# Antibody mutations at the sheet face of a clostridial ThiS family protein

A tyrosine on the first strand of the target, a ThiS family protein from Clostridia, met the starting antibody Fv where its heavy and light chains came together. All structures were computed, and every effect on binding came from a calculated interface score rather than an experiment.

Target sequence: MNITVQLYPPLKFPDGAEYHQLEVKEGLSIGDLLKRLEAEGAFGDYSYQAVFAMVENDVAINDYILKAGQTVKILLRPAGG

Starting Fv: VH: QVHLQQSGAELMKPGASVKISCKATGYTFTKSILEWVKQRPGHGLEWLGEIFPIFGLAHYNEKFKGKATFTTDTSSNTAYMQLSSLTSEDSAVYYCSRWDASAGEYYWGQGTSVTVSS VL: DIVMTQATPSIPVTPGESVSISCRSNKSLVNADGSSELYWFLQRPGQSPRLLIFRASNRASGVPDRFSGSGSGTAFTLRISRVEAADVGIYFCLQGLGTTSTFGAGTKLELK

The predicted pose of the binder on its target:
């Protein structure tokens, strides 16, 4: 299934892009997506635990199961608010 | 029903700062994105940025970084935008807005006029 | 940034005519579901913008069916059949695909 992932600055895909369409397995959770993106270098020196996700403009927990065609926004959590 | 109620018109002097408000009702304020939009006569609409109230995190249009600052008060479901170092180019109507993708609805505040005169 | 272009700043129209308003982007707006993240708004004089069309072709609630959106990728059209006096105002397109949203400059619809 395909999803759109938007990375908010300072996060960027390794090619420097701020968003991509990604092919992912059915049943992928937000938590799994974040770990994959960390492994692919999208978070630079930040841990996947330092980010949060929005799905279709609503806050998503790590156990949320993605659906085809959804847009995921990923942001670095502020260090002190 | 979703409603965005903005604060009243502001008459300001150059170099001052102004803070306008947008009170949200009819949805869970902390779970959703709220946007700010500028409209100058003859210049159309400009997207200023958005706030993620869950963490008070703002994302700005680079053009307006340092000019606009977004904050929230989650106890009152109110978003704020502060404009600093006002010039005549900041004279505009400012809107807050919210896209609800699941409802297919785009909600707009009534607008706040800011006038900067010498 | 994704640049949105509305090449026509003003269109004079007689009531009952049909009109088309164009919007182009410098980058594809196609999302993962194959839809385009393109929105159309009408701003009547003295009012806040009102959503007409979302994701290129979906009419918002309460919008008459004489409004229709078409196009995909980089080129989009808003069509208004049987224009009414209440349709006067400025029509804006907005892209929502990038992390920075951008508006077209607007197209004013005027009665002759």
């Amino acid at each position: 299934m395909n999803i759109t992932v938007q990375l908010y600055p300072p996060l960027k895909f390794p090619d420097g892009a701020e968003y991509h369409q990604l092919e992912v397995k059915e049943g992928l959770s937000i938590g799994d997506l974040l770990k994959r993106l960390e492994a692919e270098g999208a978070f630079g020196d930040y841990s996947y635990q330092a980010v949060f996700a929005m799905v279709e403009n609503d806050v998503a927990i790590n156990d949320y199961i993605l659906k085809a065609g959804q847009t995921v926004k990923i942001l670095l959590r502020p260090a002190g608010g | 029903q979703v409603h965005l109620q903005q604060s009243g018109a502001e008459l300001m002097k150059p170099g001052a700062s102004v803070k306008i408000s947008c009170k949200a009702t009819g949805y869970t304020f902390t779970k959703s994105i709220l946007e700010w939009v500028k409209q100058r006569p003859g210049h159309g609409l400009e997207w200023l940025g958005e706030i993620f109230p869950i963490f008070g995190l703002a994302h700005y249009n680079e053009k307006f970084k340092g000019k606009a600052t977004f904050t929230t008060d989650t106890s009152s479901n109110t978003a704020y935008m502060q404009l600093s170092s006002l010039t005549s180019e900041d004279s505009a109507v400012y809107y807050c807005s919210r896209w609800d993708a699941s409802a297919g609805e785009y909600y707009w505040g009534q607008g706040t006029s800011v006038t900067v005169s010498s | 940034d994704i640049v949105m272009t509305q090449a026509t700043p003003s269109i004079p129209v007689t009531p009952g005519e049909s009109v088309s308003i164009s919007c182009r982007s410098n980058k594809s707006l196609v999302n993962a579901d194959g839809s385009s993240e393109l929105y159309w708004f009408l701003q009547r004089p003295g009012q806040s913008p009102r959503l007409l069309i979302f994701r290129a072709s979906n009419r918002a609630s309460g919008v008459p069916d004489r409004f229709s959106g078409s196009g995909s990728g980089t080129a989009f059209t808003l069509r208004i059949s049987r224009v009414e006096a209440a349709d006067v105002g400025i029509y804006f397109c907005l892209q929502g695909l990038g992390t920075t949203s951008t508006f077209g400059a607007g197209t004013k619809l005027e009665l002759k």

Numbering runs sequentially along each chain. H: and L: mark the antibody's heavy and light chains, and unprefixed residues belong to the target. Each design was compared with the baseline, the best sequence up to that point.

## H:F55Y + L:T99S

H:Phe55 in CDR-H2 lay against Phe52 and Pro78, while L:Thr99 in CDR-L3 touched Tyr8 and hydrogen-bonded to Glu18. The design was superior by the score and became the baseline. H:Tyr55 also reached Arg77, L:Ser99 kept the Glu18 bond without the Tyr8 contact, and H:Glu50 gained a salt bridge to Lys73. Some contacts elsewhere lapsed, and neither mutation could be credited alone.

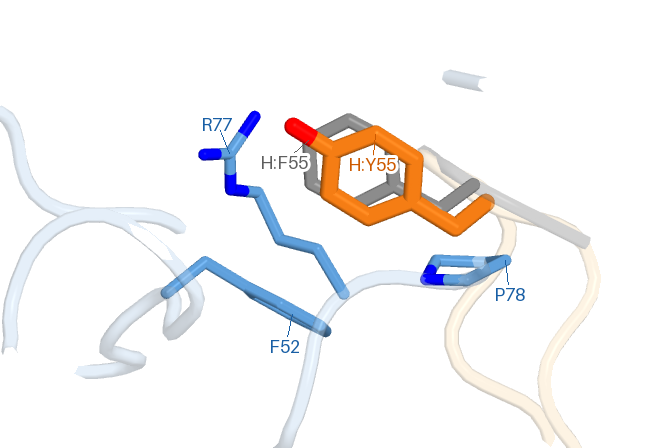
H:F55Y beside Phe52, Arg77 and Pro78, with the old side chain gray, the new one orange and target residues blue. Dashes in these pictures mark polar contacts in a single prediction; the text goes by what most predictions agree on, which may be fewer bonds.

## L:L97Y

L:Leu97 in CDR-L3 only grazed Gln6 and Tyr19. Tyrosine was expected to reduce affinity and was dropped. It merely brushed Tyr19 and Gln21, apparently adding bulk without useful packing.

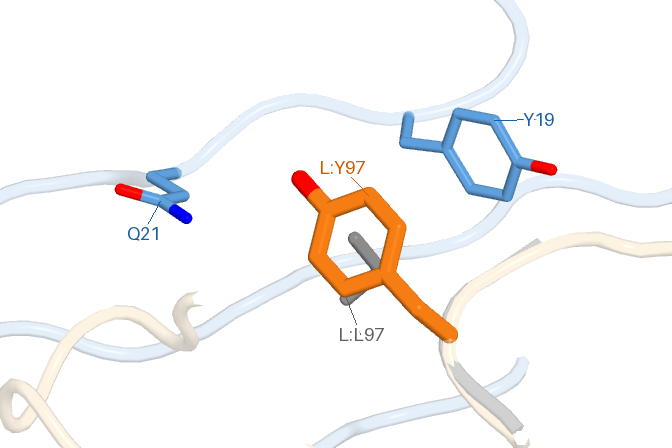
L:L97Y near Tyr19 and Gln21.

## H:Y55F + L:N31L

H:Tyr55 contacted Phe52, Arg77 and Pro78, and L:Asn31 in CDR-L1 lay loosely near Thr4, Gln21 and Gly69. The pair brought a predicted gain and was carried forward. The restored phenylalanine kept the tyrosine's contacts, suggesting that the hydroxyl was dispensable. L:Leu31 rested against Thr4 and made a backbone hydrogen bond to Gln21, and L:Ala32 also engaged Thr4. This closer fit may have offset polar contacts lost elsewhere, including the Lys73 salt bridge.

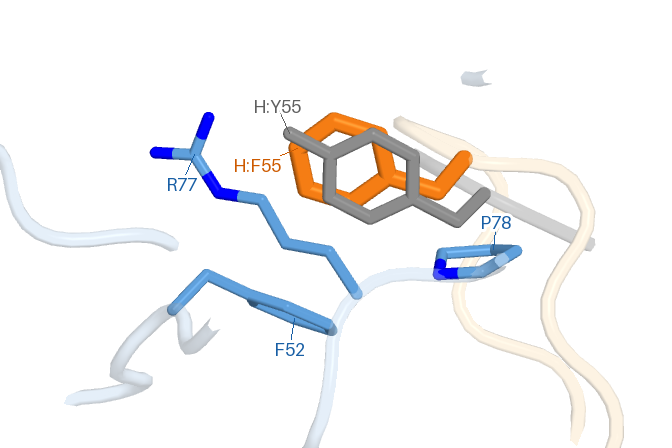
H:Y55F beside Phe52, Arg77 and Pro78.

## H:F55R + L:A32S

H:Phe55 covered Phe52, Arg77 and Pro78. L:Ala32 nestled among Asn2, Ile3, Thr4, Gln21 and Gly69, its backbone bonded to Thr4. A large predicted loss followed, and the complex could not be modelled reliably. A positive charge near Arg77 or a hydroxyl in the alanine's close surroundings could have been responsible.

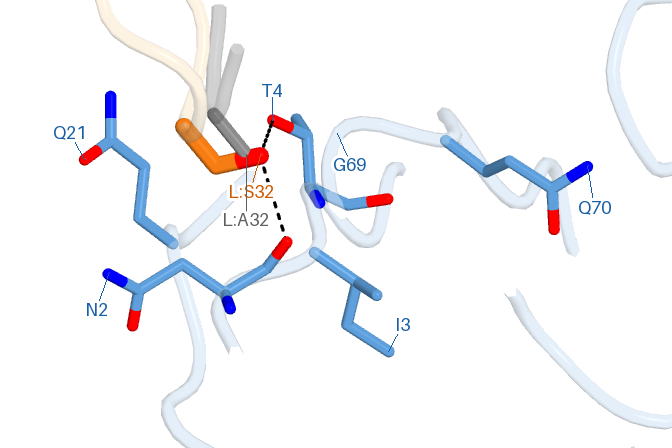
L:A32S among Asn2, Ile3, Thr4, Gln21 and Gly69.

## L:L31T

L:Leu31 combined packing against Thr4 with a backbone bond to Gln21. Threonine was inferior by the score. The bond survived, but the Thr4 contact disappeared, as did a distant one between H:Ala101 and Glu56. Leucine's longer nonpolar side chain probably covered Thr4 better.

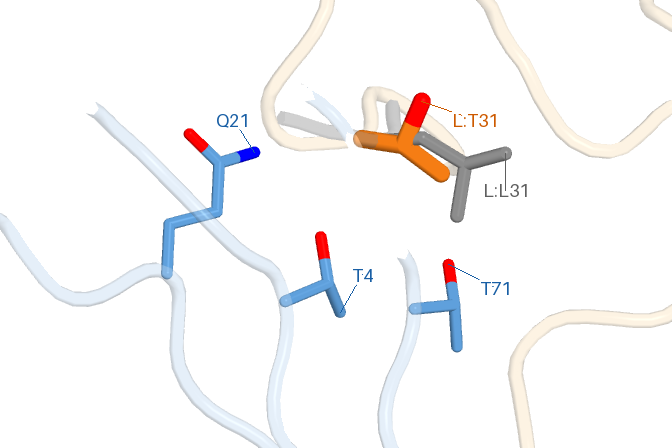
L:L31T near Thr4, Gln21 and Thr71.

## L:G98Y

L:Gly98 in CDR-L3 hydrogen-bonded to Gln6 through its backbone. The mutation produced a predicted loss. Tyrosine met Tyr19 but gave up the Gln6 bond, suggesting that glycine's small size or flexibility let the loop approach the strand.

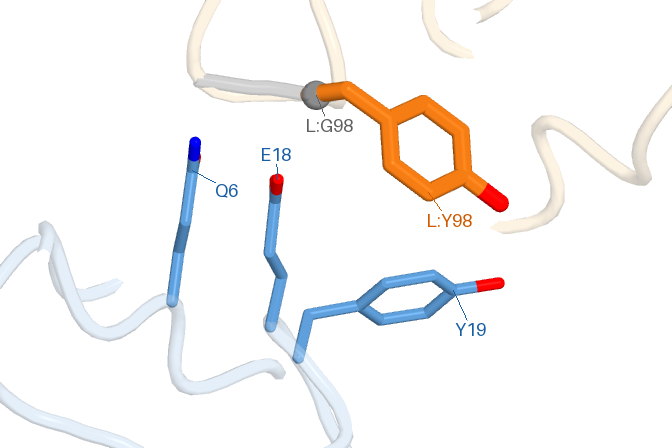
L:G98Y near Gln6, Glu18 and Tyr19.

## H:F52M + L:L97Q

H:Phe52 in CDR-H2 sat against Tyr8, Phe52, Met54 and Leu75. L:Leu97 touched Tyr19 and made a backbone bond to Gln6. The design was far inferior by the score, and its placement on the target was uncertain. Losing a rigid ring from the hydrophobic patch was a plausible cause, although the polar glutamine may have contributed.

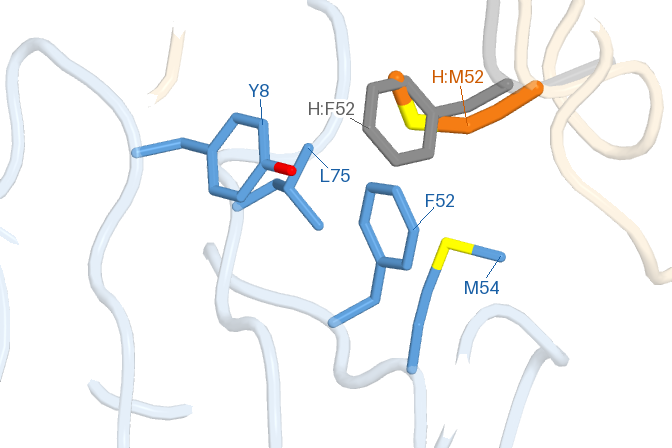
H:F52M among target residues Tyr8, Phe52, Met54 and Leu75.

## H:K31D

H:Lys31 in CDR-H1 formed a backbone-to-backbone hydrogen bond with Val59. Reversing its charge left predicted affinity about the same, and the baseline stood. Aspartate kept the bond, consistent with a contact that did not depend on charge.

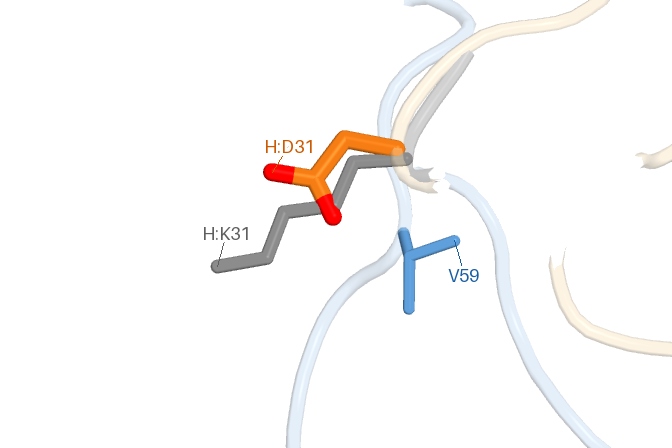
H:K31D beside Val59.

## H:L57T + H:A101T

H:Leu57 in CDR-H2 spanned Phe52, Leu75 and Pro78, while H:Ala101 in CDR-H3 touched Glu56. These mutations were expected to reduce affinity sharply. H:Thr101 still met Glu56, but H:Thr57 retained only Phe52. Thinner hydrophobic coverage was a likely explanation, though it was not tested separately.

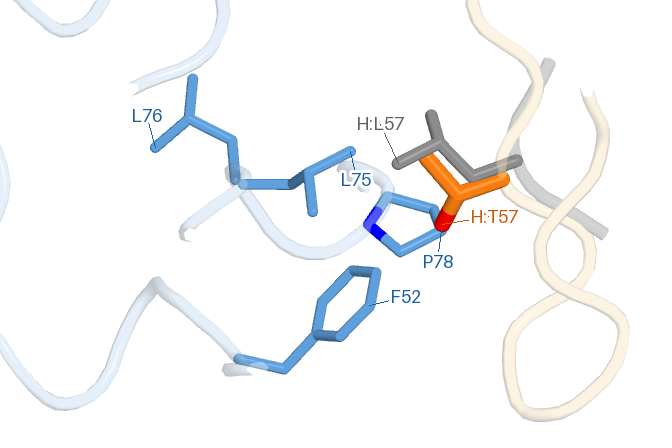
H:L57T near Phe52, Leu75, Leu76 and Pro78.

## L:S28G

L:Ser28 in CDR-L1 made a backbone hydrogen bond to Tyr19. Glycine was essentially equivalent by the score and was not adopted. The bond persisted, so the serine side chain seemed to matter little. Elsewhere, L:Ser99 gained a backbone bond to Glu18 while L:Leu97 lost its bond to Gln6.

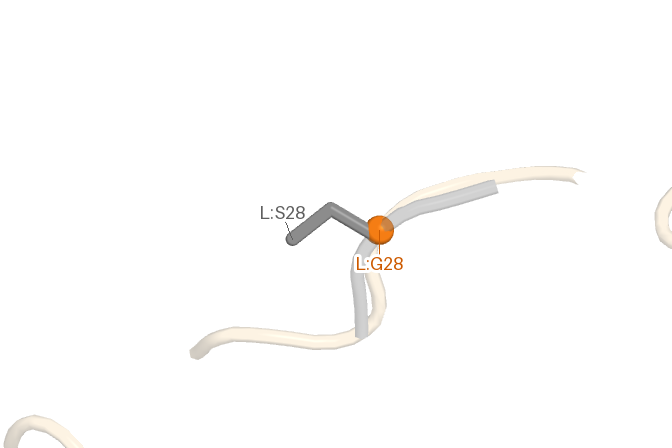
L:S28G, with no target residue close enough to be drawn.

## H:L57I + L:L97V

H:Leu57 contacted Phe52, Leu75 and Pro78, and L:Leu97 engaged Tyr19 and Gln6. The result was a predicted loss. Valine preserved both of its predecessor's contacts, whereas isoleucine exchanged Leu75 for Arg77, and H:His59 picked up Pro9. Like threonine, isoleucine branches near the backbone and missed Leu75, hinting that shape mattered at H:57, although both came with a second mutation.

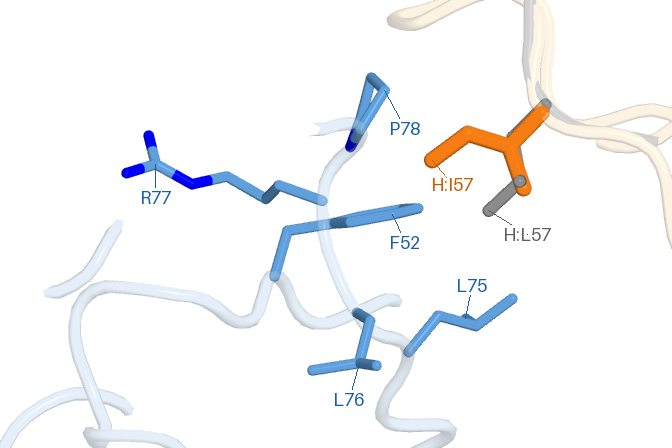
H:L57I near Phe52, Leu75, Arg77 and Pro78.

## H:I54L + H:H59R

Within CDR-H2, H:Ile54 touched Val59 and H:His59 leaned on Tyr8. The design was expected to reduce affinity greatly and yielded no dependable binding geometry. A long, charged arginine may have fitted poorly beside Tyr8, but the altered branching at H:54 could not be excluded.

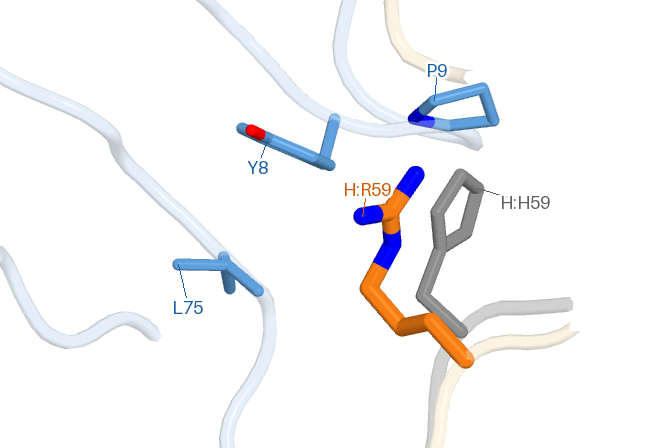
H:H59R near Tyr8, Pro9 and Leu75.

## H:F52L + L:G98R

H:Phe52 occupied the patch formed by Tyr8, Phe52, Met54 and Leu75, and the L:Gly98 backbone bonded to Gln6. The predicted loss was large, with no trustworthy model of the complex. Either removing the ring or crowding the glycine position could have accounted for it.

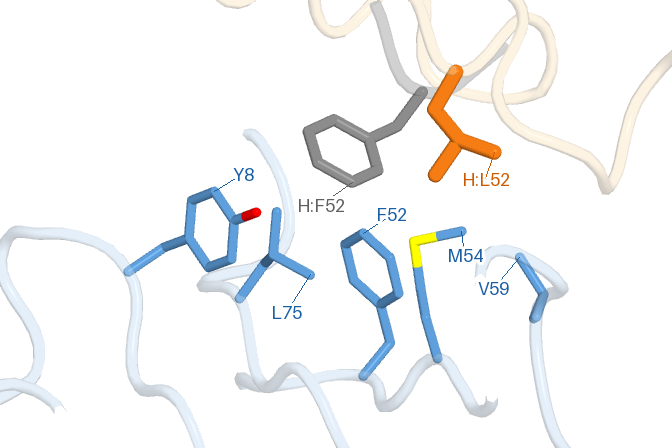
H:F52L among target residues Tyr8, Phe52, Met54, Val59 and Leu75.

## H:F52T + L:D33L

H:Phe52 bridged that same patch, while L:Asp33 in CDR-L1 touched Gly69. By the score, this pair was far inferior. L:Leu33 kept Gly69, but H:Thr52 reached only Phe52 and Met54, and neighbouring contacts rearranged. Threonine was probably too small to extend to Tyr8 and Leu75, though the leucine's share remained unknown.

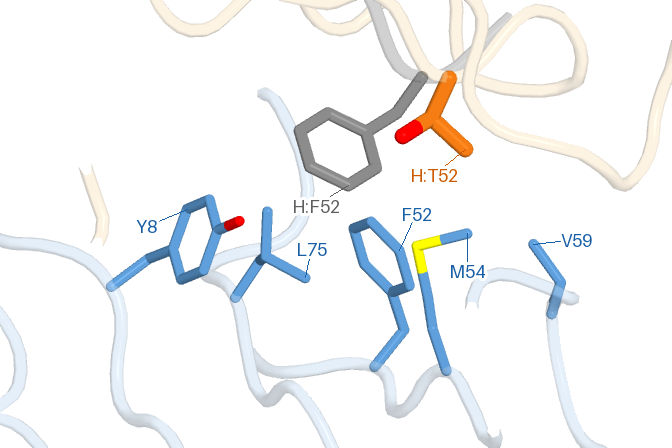
H:F52T among target residues Tyr8, Phe52, Met54, Val59 and Leu75.

## H:K31P + L:S99G

H:Lys31 made its backbone bond with Val59, and L:Ser99 contacted Tyr8 and hydrogen-bonded to Glu18. The combination gave a large predicted loss. Proline kept the bond and added packing against Val59, whereas glycine lost both partners and only skimmed Gln6. The missing serine hydroxyl was a likely factor, although proline might also have strained CDR-H1.

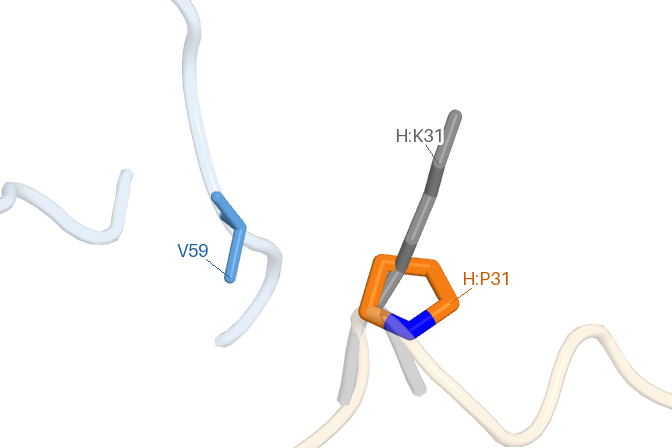
H:K31P beside Val59.

## L:G96S

L:Gly96 in CDR-L3 had only marginal contact with Gln6. Serine was expected to enhance affinity and was kept. It made no persistent target contact, and L:Leu97 lost its backbone bond to Gln6, so the contacts did not explain the gain. An effect on loop conformation was possible.

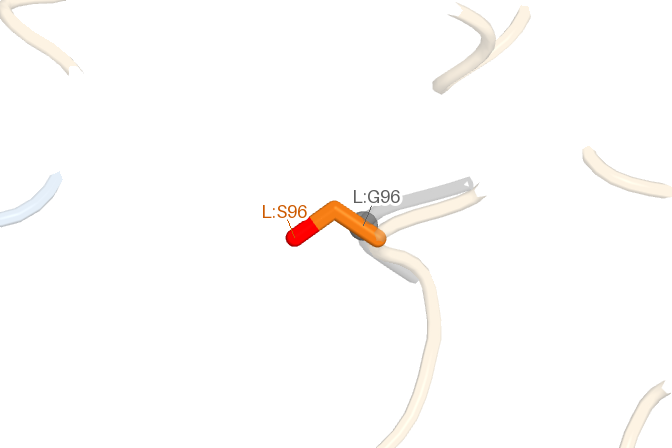
L:G96S, with no target residue close enough to be drawn.

## What the predictions favored at this site

The best design carried L:N31L + L:G96S + L:T99S with the original heavy chain. It was far superior to the start by the score, and its interface was predicted with moderate confidence.

Final Fv: VH: QVHLQQSGAELMKPGASVKISCKATGYTFTKSILEWVKQRPGHGLEWLGEIFPIFGLAHYNEKFKGKATFTTDTSSNTAYMQLSSLTSEDSAVYYCSRWDASAGEYYWGQGTSVTVSS VL: DIVMTQATPSIPVTPGESVSISCRSNKSLVLADGSSELYWFLQRPGQSPRLLIFRASNRASGVPDRFSGSGSGTAFTLRISRVEAADVGIYFCLQSLGSTSTFGAGTKLELK

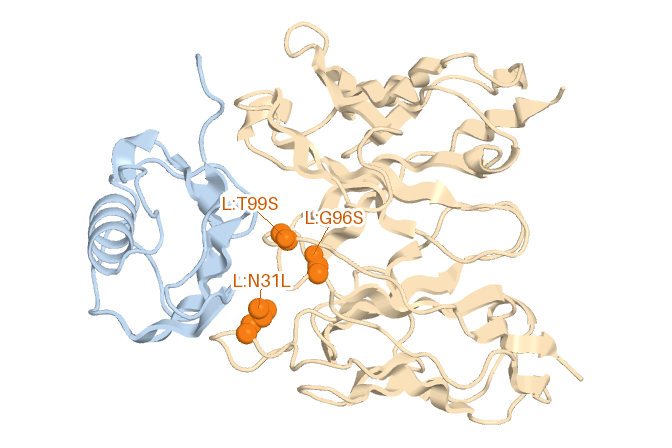
The final complex, with the target pale blue, the antibody pale orange and side chains differing from the start shown as orange spheres.

The predictions favored broad hydrophobic coverage by CDR-H2: phenylalanine at H:52 across Tyr8, Phe52, Met54 and Leu75, an aromatic ring at H:55 against Phe52 and Pro78, and leucine at H:57 reaching Leu75. H:Ile54 at Val59 and H:His59 at Tyr8 bordered this core. Much of this evidence came from paired mutations. Polar contacts from H:Glu50 to Tyr8 and L:Arg55 to Glu56 were present but untested.

In the light chain, the models favored leucine at L:31 over Thr4, a compact alanine at L:32, leucine at L:97 beside Tyr19, glycine at L:98 for the backbone bond to Gln6, a small hydroxyl side chain at L:99 for Glu18, and serine at L:96. Backbone contacts at H:31 and L:28 tolerated aspartate and glycine, respectively. The changes to avoid, by these predictions, were nonaromatic replacements at H:52, threonine or isoleucine at H:57, arginine at H:55 or H:59, and bulky side chains at L:97 or L:98.